Engineer: The target is a DUF4286 family protein from a Flavobacteriales bacterium: MIVYNVSCSVDKSIIKDWLKWIIENHIPEILSCSRFIEAKIYRVVSSKENDITYAIAYKCHNIKDLHHYQANFALDLQKKHLDKFGEKVFCFRTVLEEINIKK

The starting design is a 71-residue minibinder: MDRLEIDFTGKRAEELAQGLLQLLVERFPDYIYLFSFRGDTIRLTVEFPEYDPEVKAEMERIAEEFFRENR

The predicted pose of the binder on its target:
């Protein structure tokens, strides 16, 4: 399994608006056009920061599914996010390979 | 931890970025490709898990040819 992880540093002034839009619009749109089979959003537990960091983890079966998203949809969807929240959100992207923990 | 970064600017930036990515994925399907924005600039990042100067150089050659053909 491959995880496309988007870590977003979000200005505290827009947290409610950003979370509402991310959860109700952006994540659903990404899931609907892609081969991601699930998404999870996490808040980095931290104190005394001006920004709050969230991690959005999109899971797919293999690197080919991620390539499909990047080649066809990623730029348009990233642009929608940028157009709406601009400089108040900064995103860092990483790709993770899921390592099985078997008993 | 080697990488290749290619920047796209101008009114055709999105079209060219998607076109070049499609060419690179077809030729080199085993690498990690990521898009990001830096202001109005689109950045394509290719991440190489291991140092791979021959593939990196070939990707650079393909990108140069692509830009020439799509001026």
């Amino acid at each position: 399994m491959i995880v496309y992880n988007v870590s977003c540093s979000v200005d505290k002034s827009i947290i409610k608006d950003w979370l509402k839009w991310i959860i109700e619009n952006h994540i659903p749109e990404i899931l609907s056009c892609s081969r991601f089979i699930e998404a999870k959003i996490y808040r980095v537990v931290s104190s005394k920061e001006n920004d709050i960091t969230y991690a959005i983890a999109y899971k797919c079966h293999n690197i080919k599914d991620l390539h499909h998203y990047q080649a066809n949809f990623a730029l348009d969807l990233q642009k929608k996010h940028l157009d709406k929240f601009g400089e108040k959100v900064f995103c860092f992207r990483t790709v993770l390979e899921e390592i099985n923990i078997k008993k | 931890m080697d990488r290749l970064e290619i920047d796209f600017t101008g009114k055709r930036a999105e079209e060219l970025a998607q076109g070049l990515l499609q060419l690179l994925v077809e030729r080199f399907p085993d690498y990690i490709y990521l898009f990001s924005f830096r202001g109005d600039t689109i950045r394509l990042t290719v991440e190489f898990p291991e140092y791979d100067p021959e593939v990196k150089a070939e990707m650079e050659r393909i990108a140069e040819e692509f830009f020439r053909e799509n001026r």

Where do they meet?

Analyst: The binder's first helix and second strand lie against a helical stretch of the target that includes H67, Q70, A71, L75, D76, Q78, K79 and L82. That binder strand also reaches Y4, R93 and V95 on the target's strands. Every structure and binding effect here is a computer prediction, with nothing measured.

Engineer: What does Y33E do, in the binder's second strand?

Analyst: It is predicted to weaken binding. The tyrosine rests against target H67, whereas glutamate hydrogen-bonds to it. That bond apparently does not make up for the ring's broad contact.

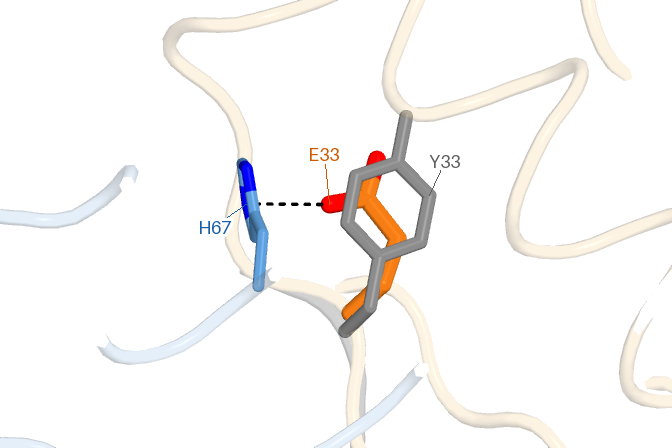
Y33E beside target H67, with the old side chain in gray, the new one in orange and target residues in blue. These views use one predicted model apiece and draw its polar contacts as dashes; the text goes by what most predictions agree on, which may be fewer bonds.

Engineer: And A17D, in the first helix?

Analyst: That is predicted to be severely damaging. Alanine and aspartate both only graze target L75, but the surroundings rearrange: binder E14 leaves L75, and binder L16 comes against it. A larger, charged group probably fits poorly beside that leucine.

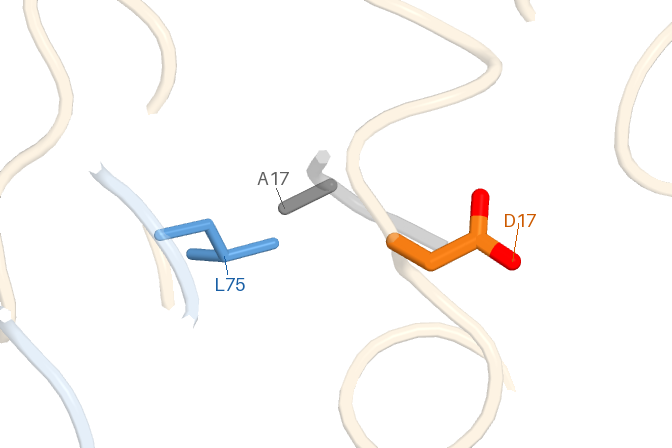
A17D near target L75, with the old binder superimposed on the new pose.

Engineer: How does the loop mutation P29Y fare?

Analyst: It is predicted to be tolerated. Proline brushes target I63 and H67, while tyrosine leans on target K64, with no evident net benefit. The parent sequence, meaning the best so far, stays unchanged.

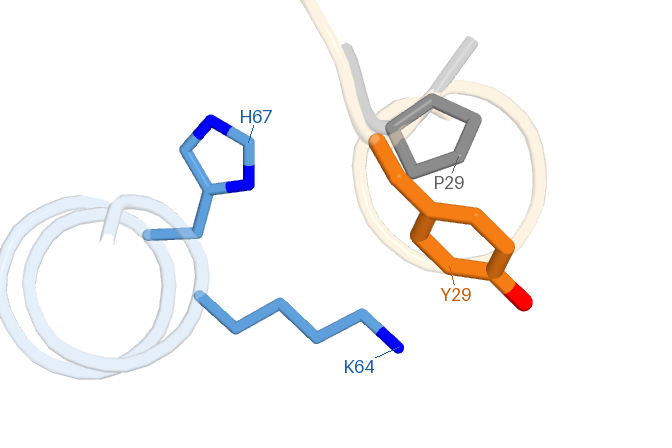
P29Y with target K64 and H67.

Engineer: What about E14Q, in the first helix?

Analyst: This mutation is predicted to strengthen binding. Glutamate touches target L75 but puts a negative charge near target D76. Glutamine keeps the leucine contact and hydrogen-bonds to D76, so a likely repulsion becomes an attraction. Q14 joins the parent sequence.

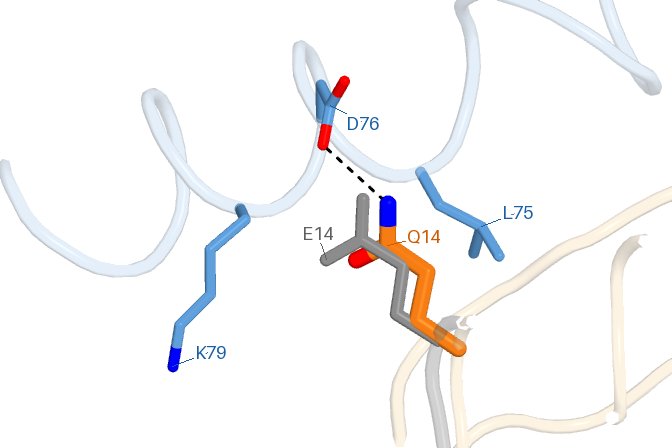
E14Q with target L75, D76 and K79.

Engineer: On that parent, what does Y31Q do?

Analyst: Predicted binding stays about the same. This loop residue hydrogen-bonds to target H67 through its backbone, which glutamine can do just as well as tyrosine.

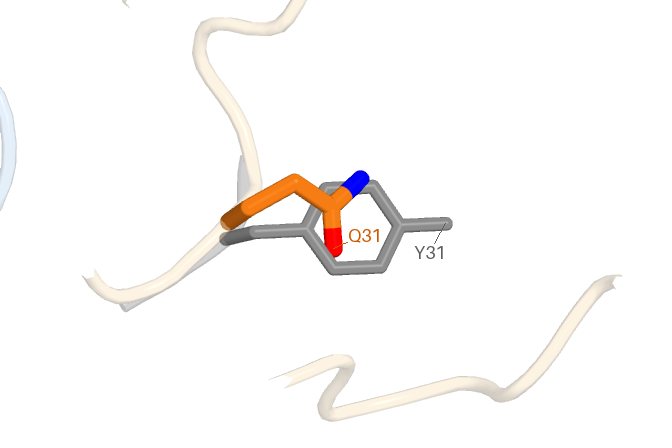
Y31Q, with no target residue near enough to draw.

Engineer: And D52E, also in a loop?

Analyst: It is predicted to be neutral. Neither acid makes a lasting contact with the target, so the extra methylene has little to affect.

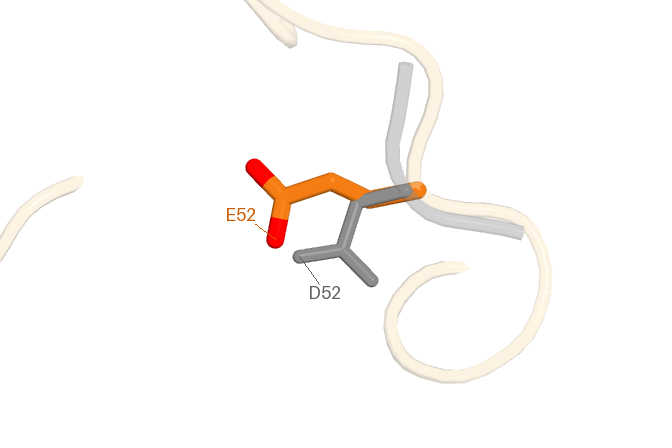
D52E, with no target residue within drawing range.

Engineer: What happens with A17V?

Analyst: Binding is predicted to weaken sharply. Valine makes fuller contact with target L75 than alanine does, but binder L34 loses target Y4 and V95, and binder F35 loses its backbone hydrogen bond to target Q70. Since valine is uncharged, bulk looks like the problem it shares with aspartate.

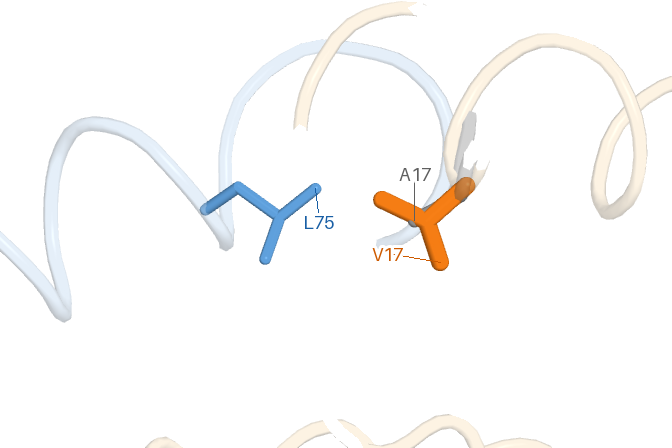
A17V beside target L75.

Engineer: How about F37D, in the second strand?

Analyst: The mutant is predicted to bind about as well as the parent. Phenylalanine lies across target L75, Q78, K79 and L82. Aspartate gives up that coverage, but its backbone hydrogen-bonds to Q78, and binder Q18 settles against L75. These gains may offset the missing ring.

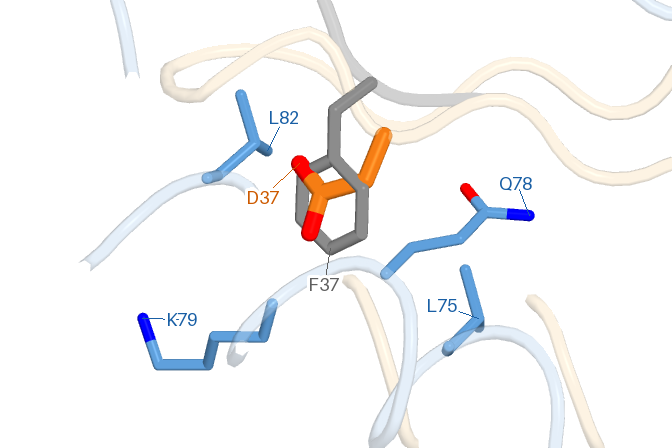
F37D with target L75, Q78, K79 and L82.

Engineer: What does I32Q do, on the same strand?

Analyst: It is predicted to be damaging. Both side chains touch target V95, so the contacts alone say little about why. A polar amide is plausibly a poorer partner for valine than isoleucine's hydrocarbon is.

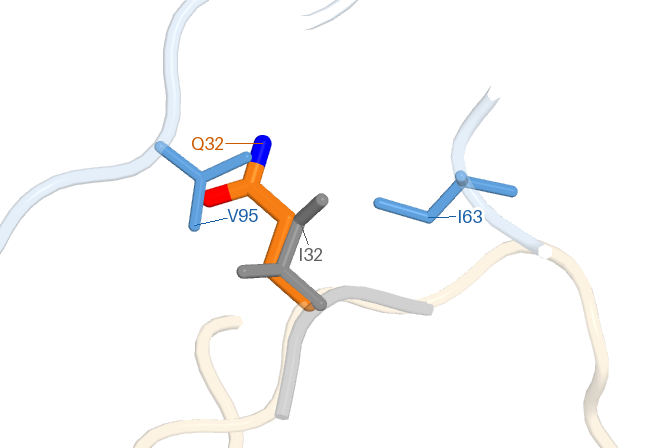
I32Q with target I63 and V95.

Engineer: And I32V?

Analyst: That one is predicted to be tolerated. Valine is smaller but still branched and nonpolar, and it keeps the contact with target V95. Together, the two mutants suggest that hydrophobic character matters here more than exact size.

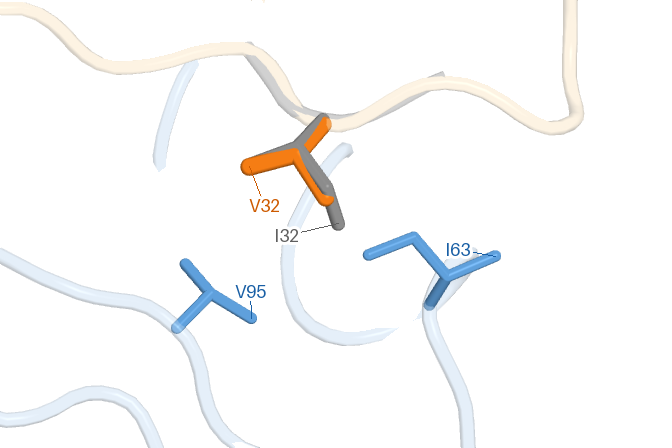
I32V with target I63 and V95.

Engineer: What is the effect of F37R?

Analyst: It is predicted to be advantageous. Arginine's long side chain covers target L75, Q78, K79 and L82 as phenylalanine does, and adds a hydrogen bond to the L75 backbone. Binder Q18 also gains contact with L75, while binder L21 loses target Q70. Aspartate trades coverage for a hydrogen bond, whereas arginine offers both, which may explain the difference. The parent sequence now carries Q14 and R37.

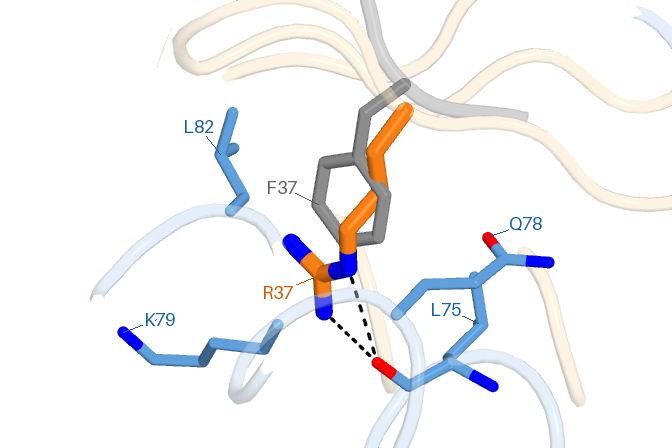
F37R with target L75, Q78, K79 and L82.

Engineer: How does A17Y fare on this parent?

Analyst: It is predicted to weaken binding drastically. The mutant has no reliable modelled placement on the target, so its contacts cannot be interpreted. The result does fit the idea that there is little room between position 17 and target L75.

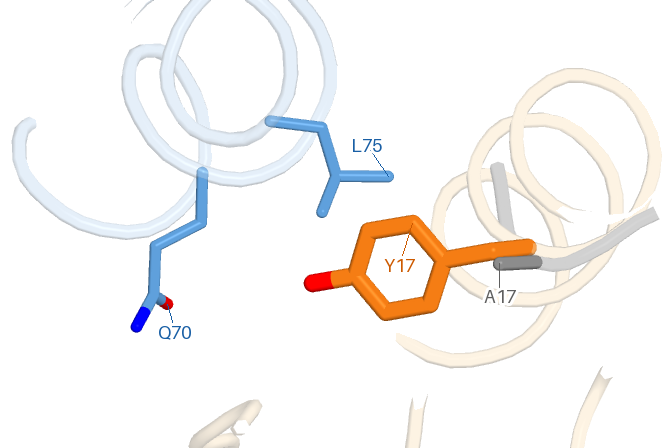
A17Y with target Q70 and L75.

Engineer: What about Q14N?

Analyst: Weaker binding is predicted. Asparagine still touches target L75, but the hydrogen bond to target D76 disappears, and binder R37 loses its nonpolar contact with L75. The same amide on a shorter side chain probably cannot reach the aspartate.

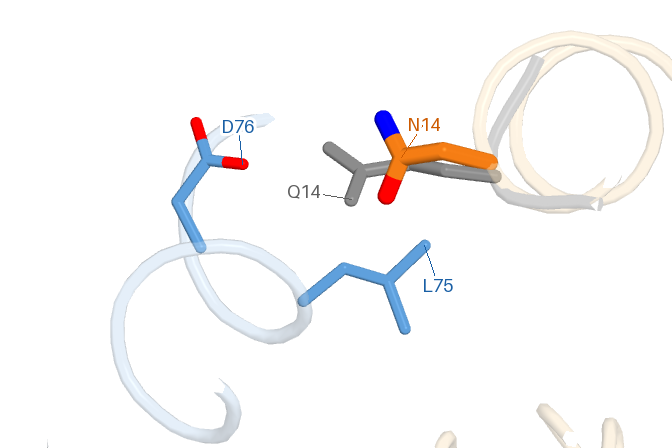
Q14N with target L75 and D76.

Engineer: And E47M, in the third strand?

Analyst: No appreciable change in binding is predicted. Neither residue engages the target consistently. Binder I32 picks up a contact with target I63, without apparent benefit.

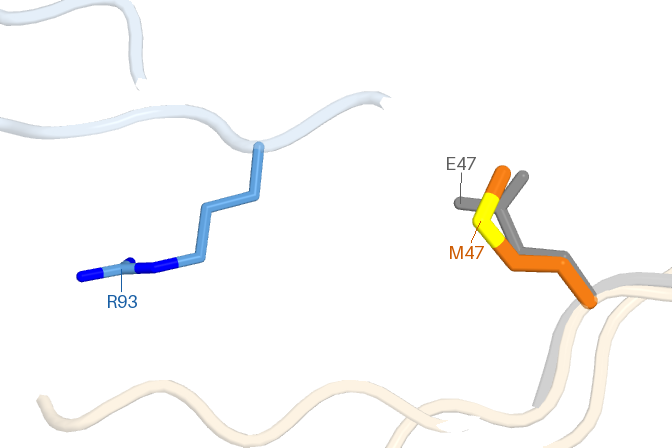
E47M with target R93.

Engineer: What does F35W do, in the second strand?

Analyst: It is predicted to be damaging. Phenylalanine sits against target Q70 and L75 while its backbone hydrogen-bonds to Q70 and Q78. Tryptophan keeps most of this, but its bond with Q70 now goes to that residue's backbone. Binder Q18 also loses its hydrogen bond to the backbone of target A71, and binder R37 no longer nestles against L75. The larger ring may be displacing its neighbours.

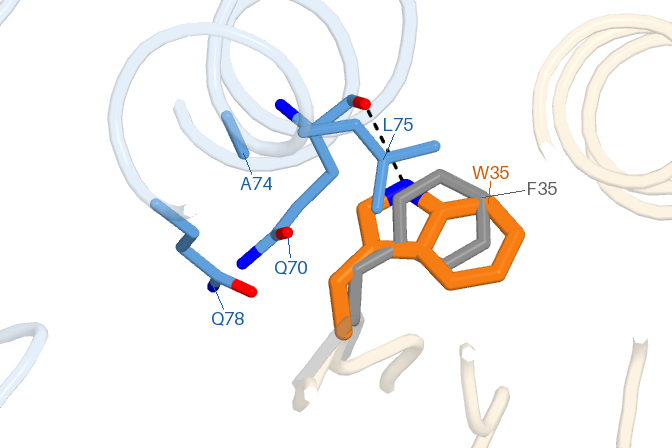
F35W with target Q70, A74, L75 and Q78.

Engineer: And next door, L34R?

Analyst: This is predicted to weaken binding greatly. Leucine fits against target Y4 and V95. Arginine abandons both, lying along target R93 and hydrogen-bonding to its backbone. Losing hydrophobic contact while bringing positive charges together probably costs far more than that bond returns.

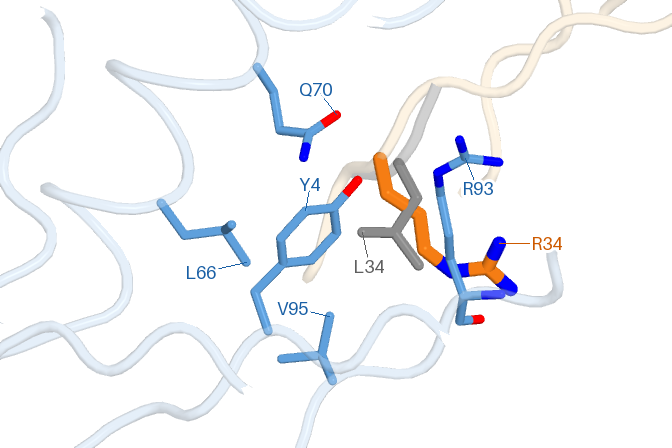
L34R with target Y4, L66, Q70, R93 and V95.

Engineer: How does R38K do, at the far end of that strand?

Analyst: It is predicted to be tolerated. Arginine rests against target F90, while lysine keeps the charge but finds no stable partner. The F90 contact seems to contribute little.

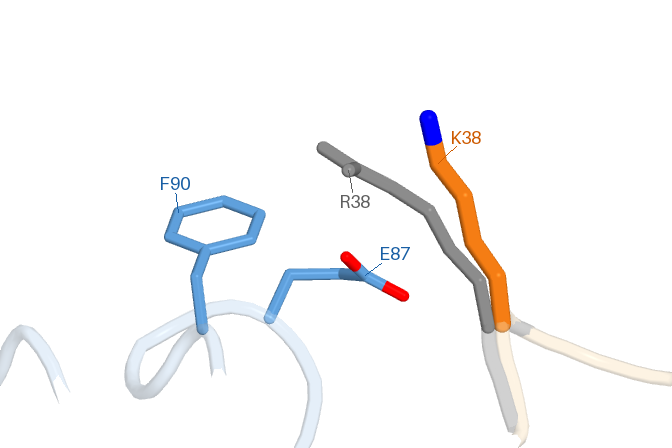
R38K with target E87 and F90.

Engineer: And R38M?

Analyst: Predicted binding is again essentially unchanged. Methionine loses both the contact with target F90 and the positive charge, suggesting that neither is needed.

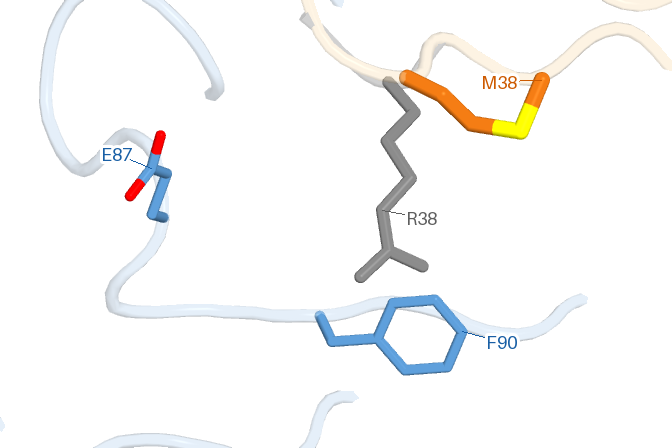
R38M with target E87 and F90.

Engineer: What about L34I?

Analyst: The mutation is predicted to be neutral. Isoleucine keeps target V95 and touches target R93 in place of Y4. Unlike arginine, it stays nonpolar, which appears to matter more than the particular contact with Y4.

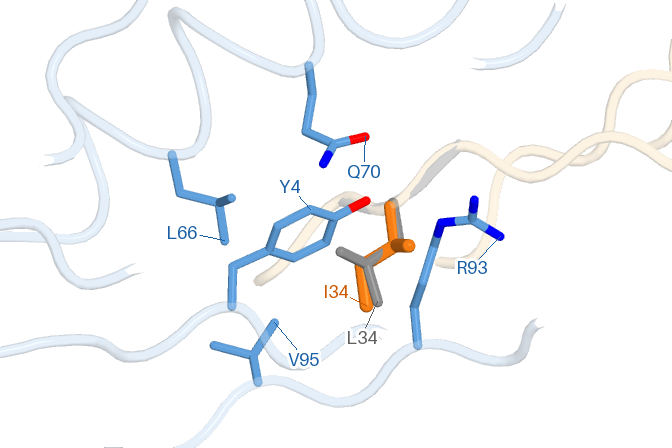
L34I with target Y4, L66, Q70, R93 and V95.

Engineer: Which design comes out best overall?

Analyst: The one carrying E14Q and F37R, which has a confidently modelled interface and is predicted to bind much more strongly than the starting design. Its sequence is: MDRLEIDFTGKRAQELAQGLLQLLVERFPDYIYLFSRRGDTIRLTVEFPEYDPEVKAEMERIAEEFFRENR

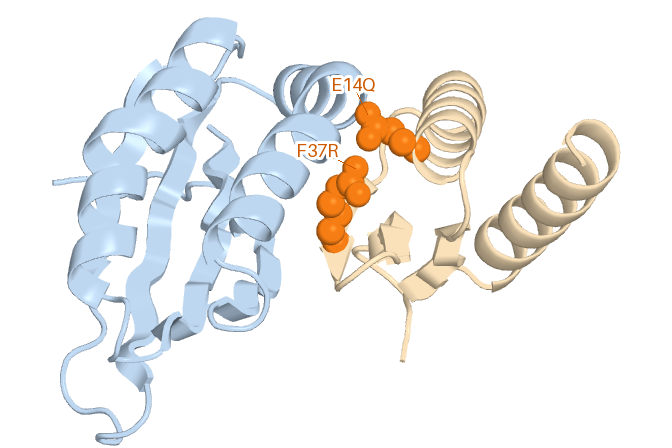
The whole final complex, with the target in pale blue, the binder in pale orange and the side chains that differ from the start as orange spheres.

Engineer: So what does this target want from a binder?

Analyst: The predictions favor a close fit around target L75, with polar bonds alongside it. At binder position 14, that means a neutral side chain long enough to hydrogen-bond to target D76, as glutamine is. At 37, they favor arginine, which spans the patch from L75 to L82 and bonds to the target's backbone. Position 17 does best as alanine, and 35 prefers phenylalanine to tryptophan.

Elsewhere on the second strand, they favor aliphatic side chains at 32 and 34 against target V95, and tyrosine at 33 against target H67. Binder positions 29, 31, 38, 47 and 52 look permissive, at least for the substitutions tried.

The things to avoid are a negative charge or a short reach at 14, extra bulk at 17 or 35, and polar or charged replacements at 32 to 34, even when they bring a new hydrogen bond.